Interviewer: The target is a bacterial DUF1203 domain-containing protein: MWRRVPGLVVRGHGVASGRKNDPRFPGGTLRMQLPHFRARGLDLSAYYRGTINVCIAPHRYVVRRPRCTFRHVRWHPTEPAEDFSFFDTRLETADGRRYPGLIYYPHPETKPEHVQPPDVLEVLTVFIPGLRYGDPVHLETDPAQLDIVIREAPG

The starting design is a 70-residue minibinder: METEYQKWRRKKRALVRRIFALQKEYHKNGDPKVAKKLFETIELLWKLAKERVKKGLKPADGEKDVDDED

Modelled complex:
């Protein structure tokens, strides 16, 4: 049974989409990584080449069993190899439309820069016209893949 | 005079700024009172977002439909 968690669209680092214009990553890191994921059986060509960053605070997520995990991906000639996991998700906007997608999870232990906070999830989906920073959304997640836990005060 | 869209956008910006401040505070201390305020403020933002959809609020012709810079 899918879990449904409210979230807020937040700014990311801009590296995945290339908005940061980092010369190491022309067109963004995701564009550089896509051929490597395709070679490993995950074709993301239908999706927008950037992530929607969704903060789910005060909830948190726990990685269970990803839909898929790719280890030691050398997607850049000079950057370290990284591990990536993907989780099925759906993103629902305020008008009630639901968009299929994946949560994109570069493993923090192999990521050299731009590690996300533990309550921010990066969502790959189609381009959603009119979606803006500060818009509320819902994420649906498969708890067998990625579980959502409310973090309350101890005791 | 503000249009209905401009009134909505101003309220949205204020709620979003408050939510960001509450998220930052919650990250520092894990205070359940902050978490409660965060849930409540997110619910207000949802009501406002649904109000925009219900009323069909959009920028006027020539007015940009852009993200707030903050």
């Amino acid at each position: 049974m899918w879990r449904r968690v409210p979230g807020l669209v937040v700014r990311g680092h801009g590296v995945a989409s290339g908005r940061k214009n980092d010369p190491r990553f022309p067109g963004g890191t995701l564009r550089m990584q896509l051929p490597h994921f395709r070679a490993r059986g995950l074709d993301l060509s239908a999706y927008y080449r950037g992530t929607i960053n969704v903060c789910i605070a005060p909830h948190r997520y726990v990685v269970r069993r990803p839909r898929c995990t790719f280890r030691h991906v050398r997607w850049h000639p000079t950057e370290p190899a990284e591990d990536f996991s993907f989780f099925d998700t759906r993103l629902e906007t305020a008008d009630g439309r639901r968009y299929p997608g994946l949560i994109y999870y570069p493993h923090p232990e192999t990521k050299p820069e731009h590690v996300q906070p533990p309550d921010v999830l990066e969502v790959l989906t189609v381009f959603i016209p009119g979606l803006r920073y500060g818009d509320p959304v819902h994420l649906e997640t498969d708890p067998a893949q990625l579980d959502i836990v409310i973090r309350e005060a101890p005791g | 005079m503000e249009t209905e869209y401009q009134k909505w956008r101003r309220k949205k910006r204020a709620l979003v700024r408050r939510i960001f401040a509450l998220q930052k505070e919650y990250h520092k201390n894990g205070d359940p009172k902050v978490a409660k305020k965060l849930f409540e403020t997110i619910e207000l933002l949802w009501k406002l977002a649904k109000e925009r959809v219900k009323k069909g609020l959009k920028p006027a012709d020539g007015e940009k439909d852009v993200d707030d810079e903050d």

Where do they meet?

Designer: Nothing here is measured; every structure and every effect on binding comes from computation. Two binder helices lie across target strands and loops. Helix 1 touches target L8, V10, P58 and G134, while helix 2 runs from target P58 to P136 and A94. The binder's acidic tail reaches target R132.

Interviewer: In that tail, D65 forms a salt bridge with target R132. Does the binder bind better with D65E?

Designer: Yes, it is predicted to bind far better, and this variant becomes the baseline. E65 trades the salt bridge for packing and a backbone hydrogen bond with R132, while binder D68 gains a backbone-to-backbone bond with target Y133. The extra methylene may let the tail settle along this target loop.

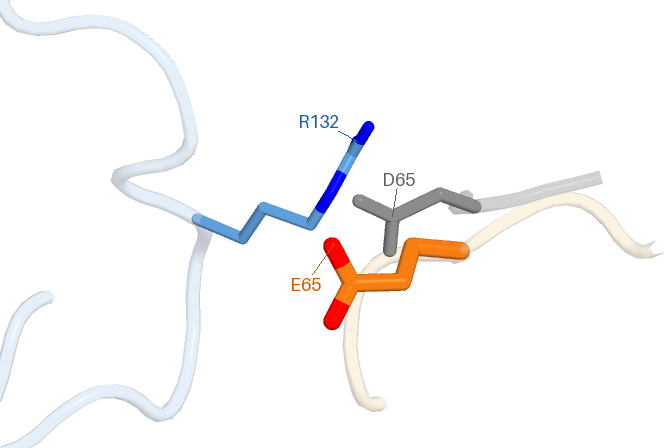
D65E beside target R132, with the old side chain gray, the new one orange and the target blue. Throughout, dashed lines are the polar contacts of just the one model drawn; the text follows the consensus of the predictions, so the two can differ.

Interviewer: Binder D70, at the tail's tip, has no lasting contact. Is D70E a help, a hindrance or neither?

Designer: Neither, really, in the prediction, so D70 stays. Glutamate finds no steady partner either, which probably explains why length matters little here. Binder F20 loses contact with target V10 at no evident cost.

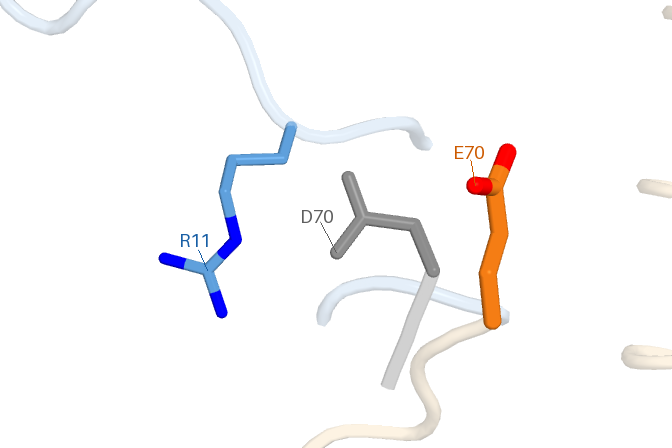
D70E, shown with target R11.

Interviewer: On helix 2, L38 rests against target A57 and P58, and F39 against target P58 and H59. How does L38M+F39L affect recognition?

Designer: Predicted recognition improves, and both replacements join the baseline. M38 keeps both contacts, while L39 touches only P58. Binder Q23 shifts from target C55 to A57 and hydrogen-bonds to target D119, and binder Y26 gains a bond to the backbone of target R151, though other helix 1 contacts go. Flexible methionine beside a smaller leucine may fit better around P58, but neither can be credited alone.

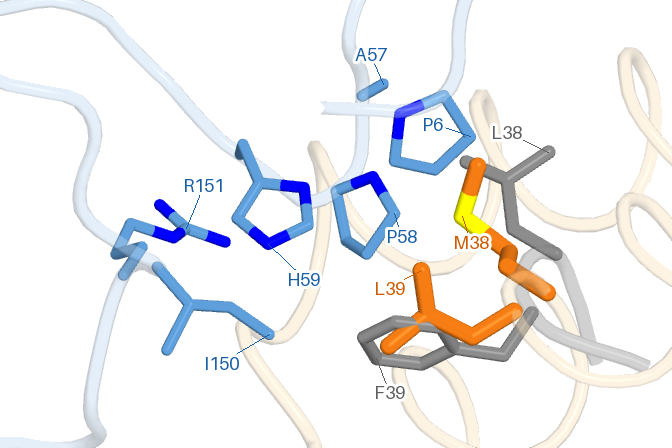
L38M+F39L among target P6, A57, P58, H59, I150 and R151.

Interviewer: Further along helix 2, L45 sits against target P136. Is L45F predicted to strengthen or weaken binding?

Designer: To weaken it greatly, so L45 stays. The variant cannot be placed reliably on the target, leaving no new contacts to describe. A rigid aromatic ring may be too bulky for this space.

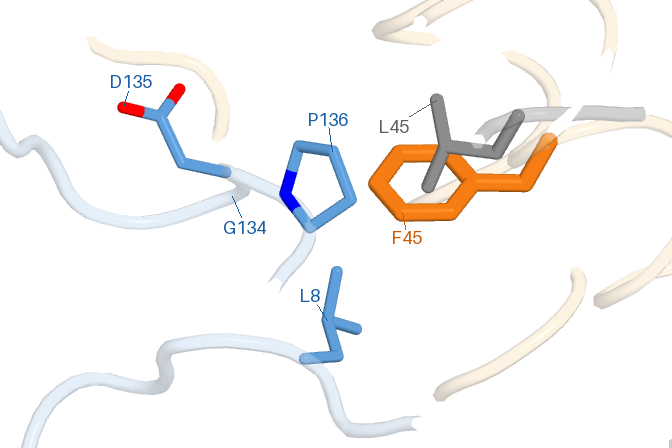
L45F with target L8, G134, D135 and P136.

Interviewer: Binder E65 has packing and a backbone hydrogen bond with target R132. Would E65R leave binding unaffected?

Designer: Yes, predicted binding is essentially unaffected, and E65 stays. Arginine still lies against R132 despite their like charges, although binder D67 loses its salt bridge there. That suggests a long side chain matters more at 65 than its charge.

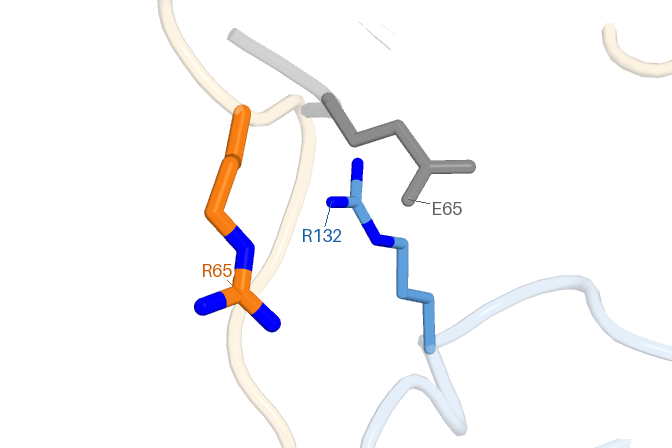
E65R beside target R132.

Interviewer: L45 and A49, a turn apart on helix 2, both touch target P136. Verdict on L45P+A49G?

Designer: Strongly detrimental in the prediction, so neither is kept. P45 touches target L8 and P136, G49 only grazes target A94, and binder V53 loses A94. Proline interrupts helical hydrogen bonding, and glycine loosens helices and offers no side chain for packing. Either or both could be responsible.

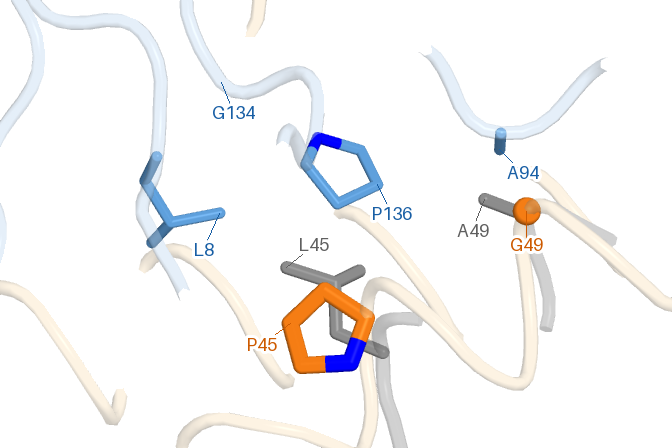
L45P+A49G with target L8, A94, G134 and P136.

Interviewer: Binder L39 leans on target P58. Is binding better with L39K?

Designer: No, it is predicted to be about the same, and L39 stays. Lysine still touches P58, presumably using its hydrocarbon stem much as leucine does while its charged tip reaches water.

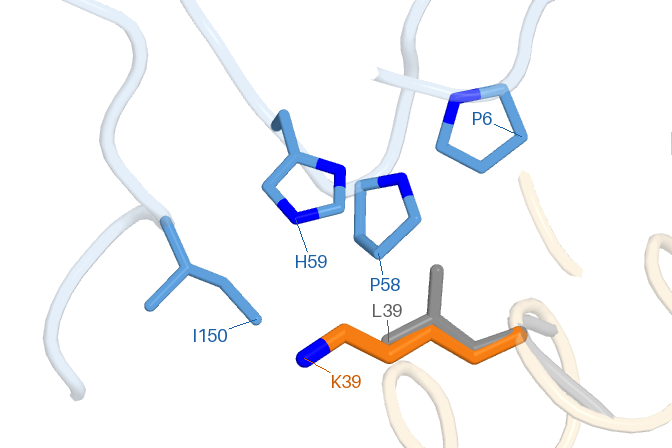
L39K with target P6, P58, H59 and I150.

Interviewer: On helix 2, W46 spreads over target E92, T93, A94, P136, V137 and H138. Does W46I help, hinder or do neither?

Designer: Neither, as modelled, so the baseline keeps W46. Isoleucine holds on to just P136 and H138. Those may be the contacts that matter, with tryptophan's wider reach adding little.

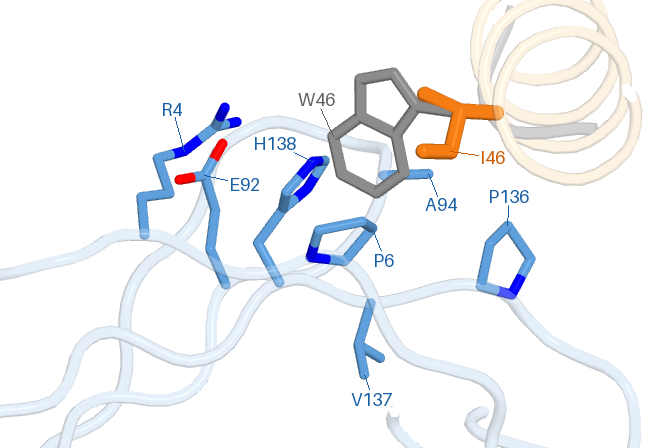
W46I with target R4, P6, E92, A94, P136, V137 and H138.

Interviewer: Back in the tail, E65 lies against target R132 and makes a backbone hydrogen bond with it. What does E65K do to recognition?

Designer: Computed recognition looks essentially the same, and E65 remains. Lysine keeps the packing while bringing positive charge near R132, and binder D67 and D68 lose their bonds to target Y133. Glutamate, arginine and lysine all reach further than aspartate, again pointing to length.

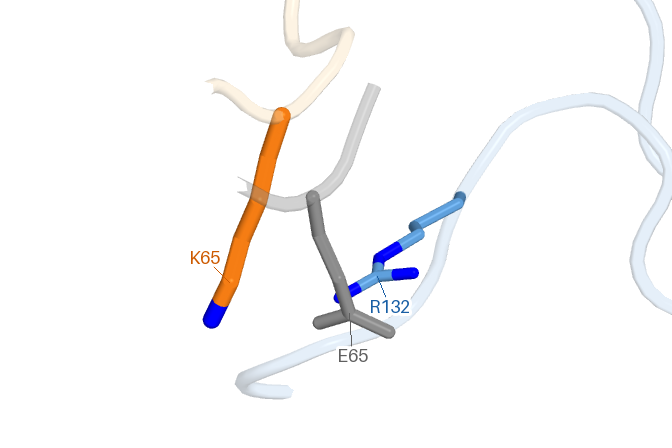
E65K beside target R132, with the old binder laid onto the new pose.

Interviewer: Binder D68 bonds to target Y133, backbone to backbone. Is it true that D68L would leave binding unaffected?

Designer: Yes, essentially, according to the prediction, so D68 stays. Leucine nestles against target V9, L131 and Y133, but that backbone bond goes, as does binder D67's bond to Y133. The new hydrophobic packing may simply offset the lost hydrogen bonds.

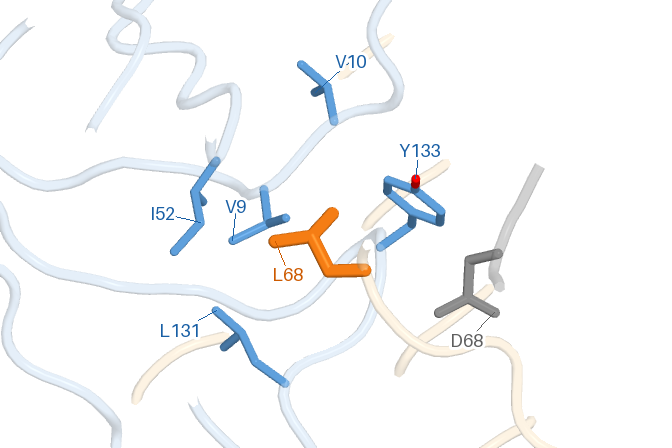
D68L with target V9, V10, I52, L131 and Y133, the old binder laid onto the new pose.

Interviewer: Binder M38 touches target A57 and P58, and binder A49 touches target P136. Your verdict on M38Y+A49Y?

Designer: Detrimental, with a large predicted loss, so the baseline stands. Y38 keeps only A57. Y49 touches target A94, D135 and P136 and hydrogen-bonds to D135, while binder Q23 loses its bond to target D119. The rings may wedge the helix out of position despite the added contacts, though this variant cannot apportion the blame.

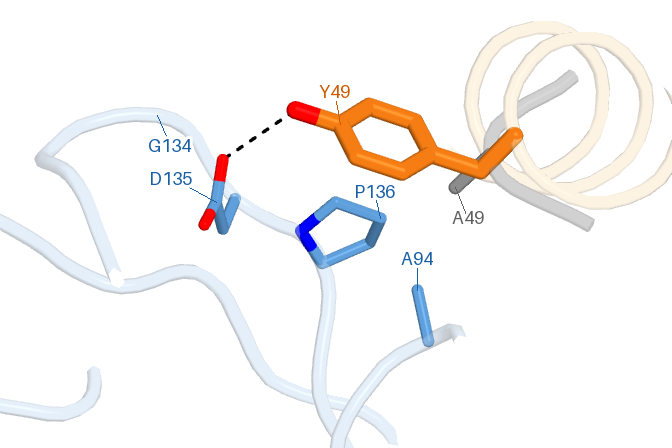
A49Y with target A94, G134, D135 and P136.

Interviewer: With binder A49 resting on target P136, is A49I alone predicted to strengthen or weaken binding?

Designer: To weaken it sharply, so A49 stays. Isoleucine still touches P136, but binder I42 loses target P6, and binder Y26 loses some contact with target R151. Losses so far away suggest that the branched side chain props the binder off the surface where alanine lets it lie close.

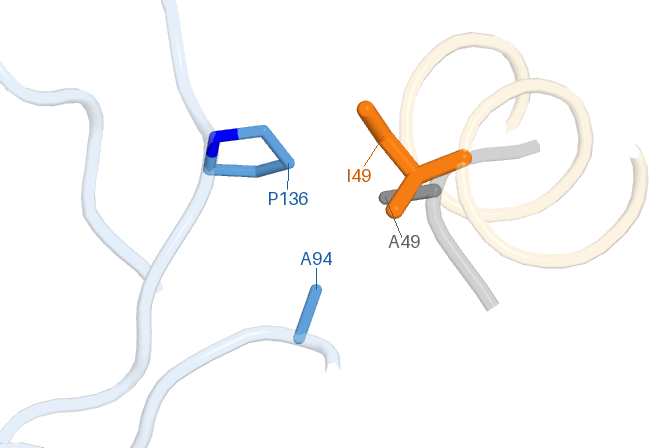
A49I beside target A94 and P136.

Interviewer: On helix 1, Y26 lies against target P58 and R151 and hydrogen-bonds with R151. Can you explain the effect of Y26A on recognition?

Designer: Predicted recognition suffers badly, and Y26 stays. No trustworthy bound arrangement emerges, so the reason is an inference: a methyl group probably cannot span P58 and R151, and it offers no polar partner.

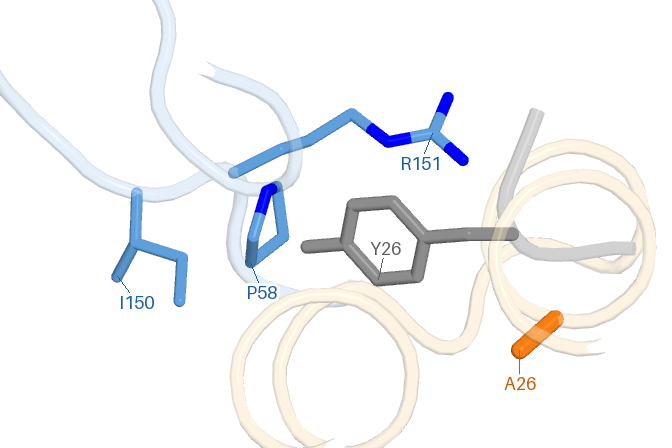
Y26A with target P58, I150 and R151, the variant laid onto the earlier design's pose.

Interviewer: Near the start of helix 2, A35 touches target P58. Would A35I leave binding unaffected?

Designer: No, binding is expected to drop, so A35 stays. Isoleucine reaches both P58 and target R151. Binder Y26 loses its packing and backbone bonds with R151, forming a different hydrogen bond to it instead. The larger residue seems to intrude on the tyrosine's space.

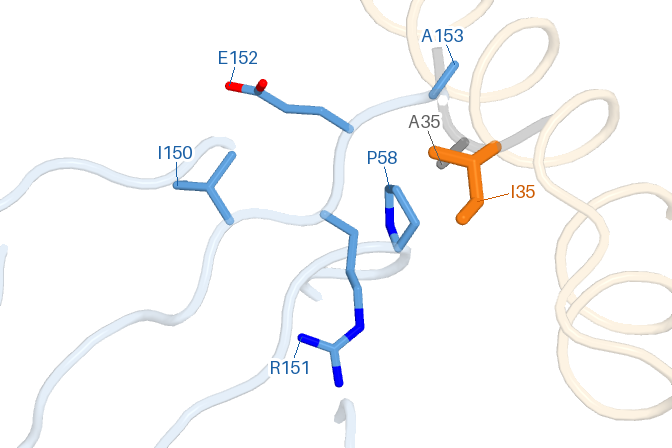
A35I with target P58, I150, R151, E152 and A153.

Interviewer: V16, on helix 1, sits over target G134. Verdict on V16T?

Designer: Neutral in the prediction, and V16 remains. Threonine keeps the G134 contact, and binder K12 gains a hydrogen bond to that glycine's backbone. Threonine has nearly valine's shape, which likely suffices here.

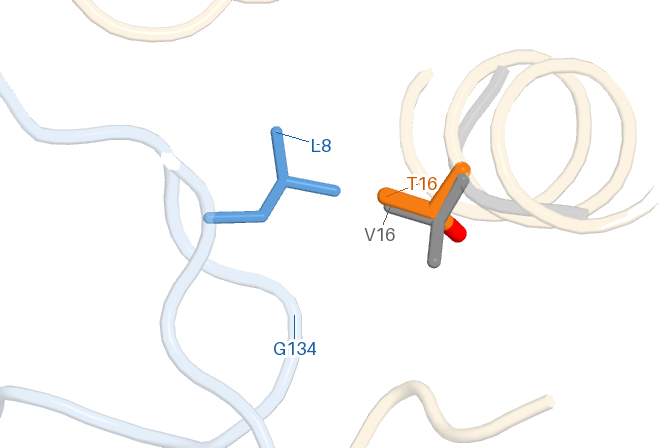
V16T beside target L8 and G134.

Interviewer: Binder Y26 spans target P58 and R151, hydrogen-bonding to the latter. Does the binder do better with Y26E?

Designer: No, predicted binding is about the same, so Y26 is retained. Glutamate still touches P58 and forms a salt bridge with R151. Set beside the alanine result, this suggests the position needs to engage both residues, and can do so without an aromatic ring.

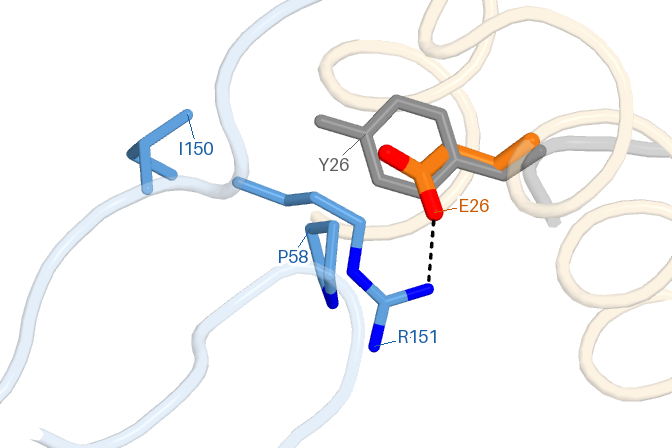
Y26E with target P58, I150 and R151.

Interviewer: On helix 1, Q23 touches target A57 and hydrogen-bonds to target D119, while binder W46 covers the patch around target A94, P136 and H138. Is Q23R+W46I a help, a hindrance or neither?

Designer: Neither, as computed, and the baseline is unchanged. R23 rests on target C55 and A57 and forms a salt bridge with D119, while I46 keeps P136 and H138. Since W46I alone is also neutral, arginine appears to be a fair substitute for glutamine.

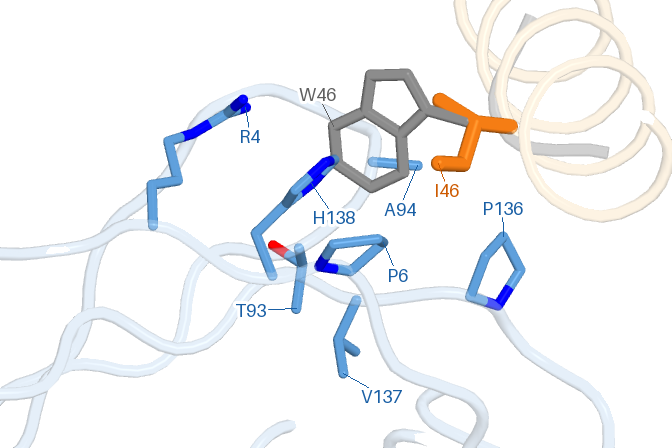
W46I with target R4, P6, T93, A94, P136, V137 and H138.

Interviewer: Midway along helix 2, I42 contacts target P6. How does I42L affect recognition?

Designer: Recognition is predicted to improve, and I42L joins the baseline. Leucine keeps P6, binder K50 gains contact with target A94, and binder K12 and D68 gain hydrogen bonds to the backbone of target G134. Leucine branches further from the backbone and suits helices better, so it may seat the binder more comfortably. The P6 contact alone does not explain the gain.

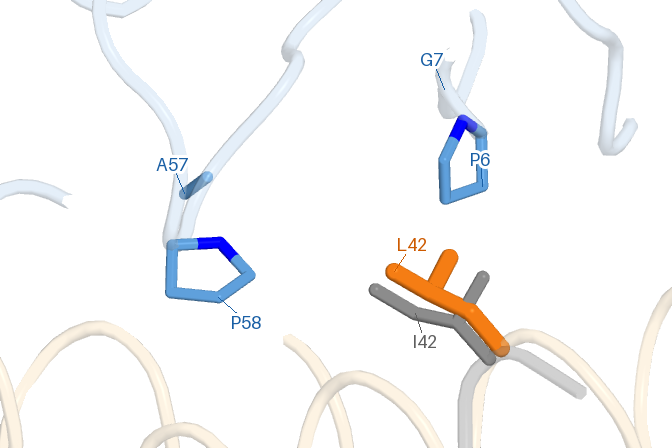
I42L with target P6, G7, A57 and P58.

Interviewer: Which design ranks highest overall?

Designer: The one carrying D65E+L38M+F39L+I42L, predicted to bind far better than the start, with a confidently modelled interface: METEYQKWRRKKRALVRRIFALQKEYHKNGDPKVAKKMLETLELLWKLAKERVKKGLKPADGEKEVDDED

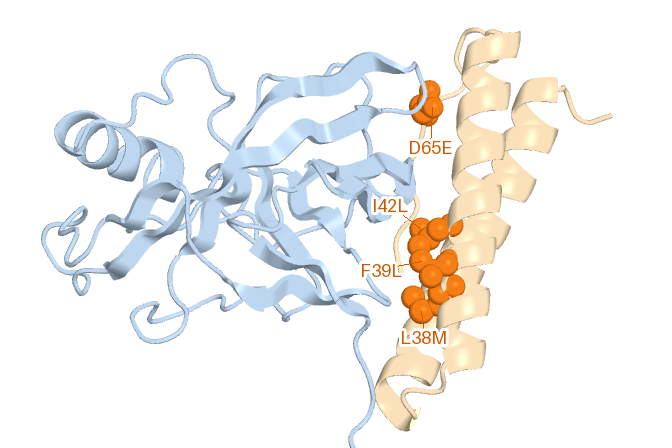
The whole final complex, target pale blue and binder pale orange, with side chains that differ from the start as orange spheres.

Interviewer: What does this target want from a binder?

Designer: The predictions favor a closely fitted hydrophobic face on helix 2 over the target's prolines: binder A35 and the M38 and L39 pair at P58, L42 at P6, and L45 and A49 at P136. On helix 1, they favor tyrosine or glutamate at 26 to link target P58 and R151, and accept glutamine or arginine at 23 facing target D119. In the tail, they favor a long side chain of either charge at 65, against target R132. There is latitude at binder 16, 39, 46, 68 and 70, at least for the replacements seen here.

They argue against shrinking binder 26 to alanine, enlarging the alanines at 35 and 49, putting phenylalanine at 45, or introducing proline and glycine together into helix 2. On this surface, the right size appears to matter more than extra contacts.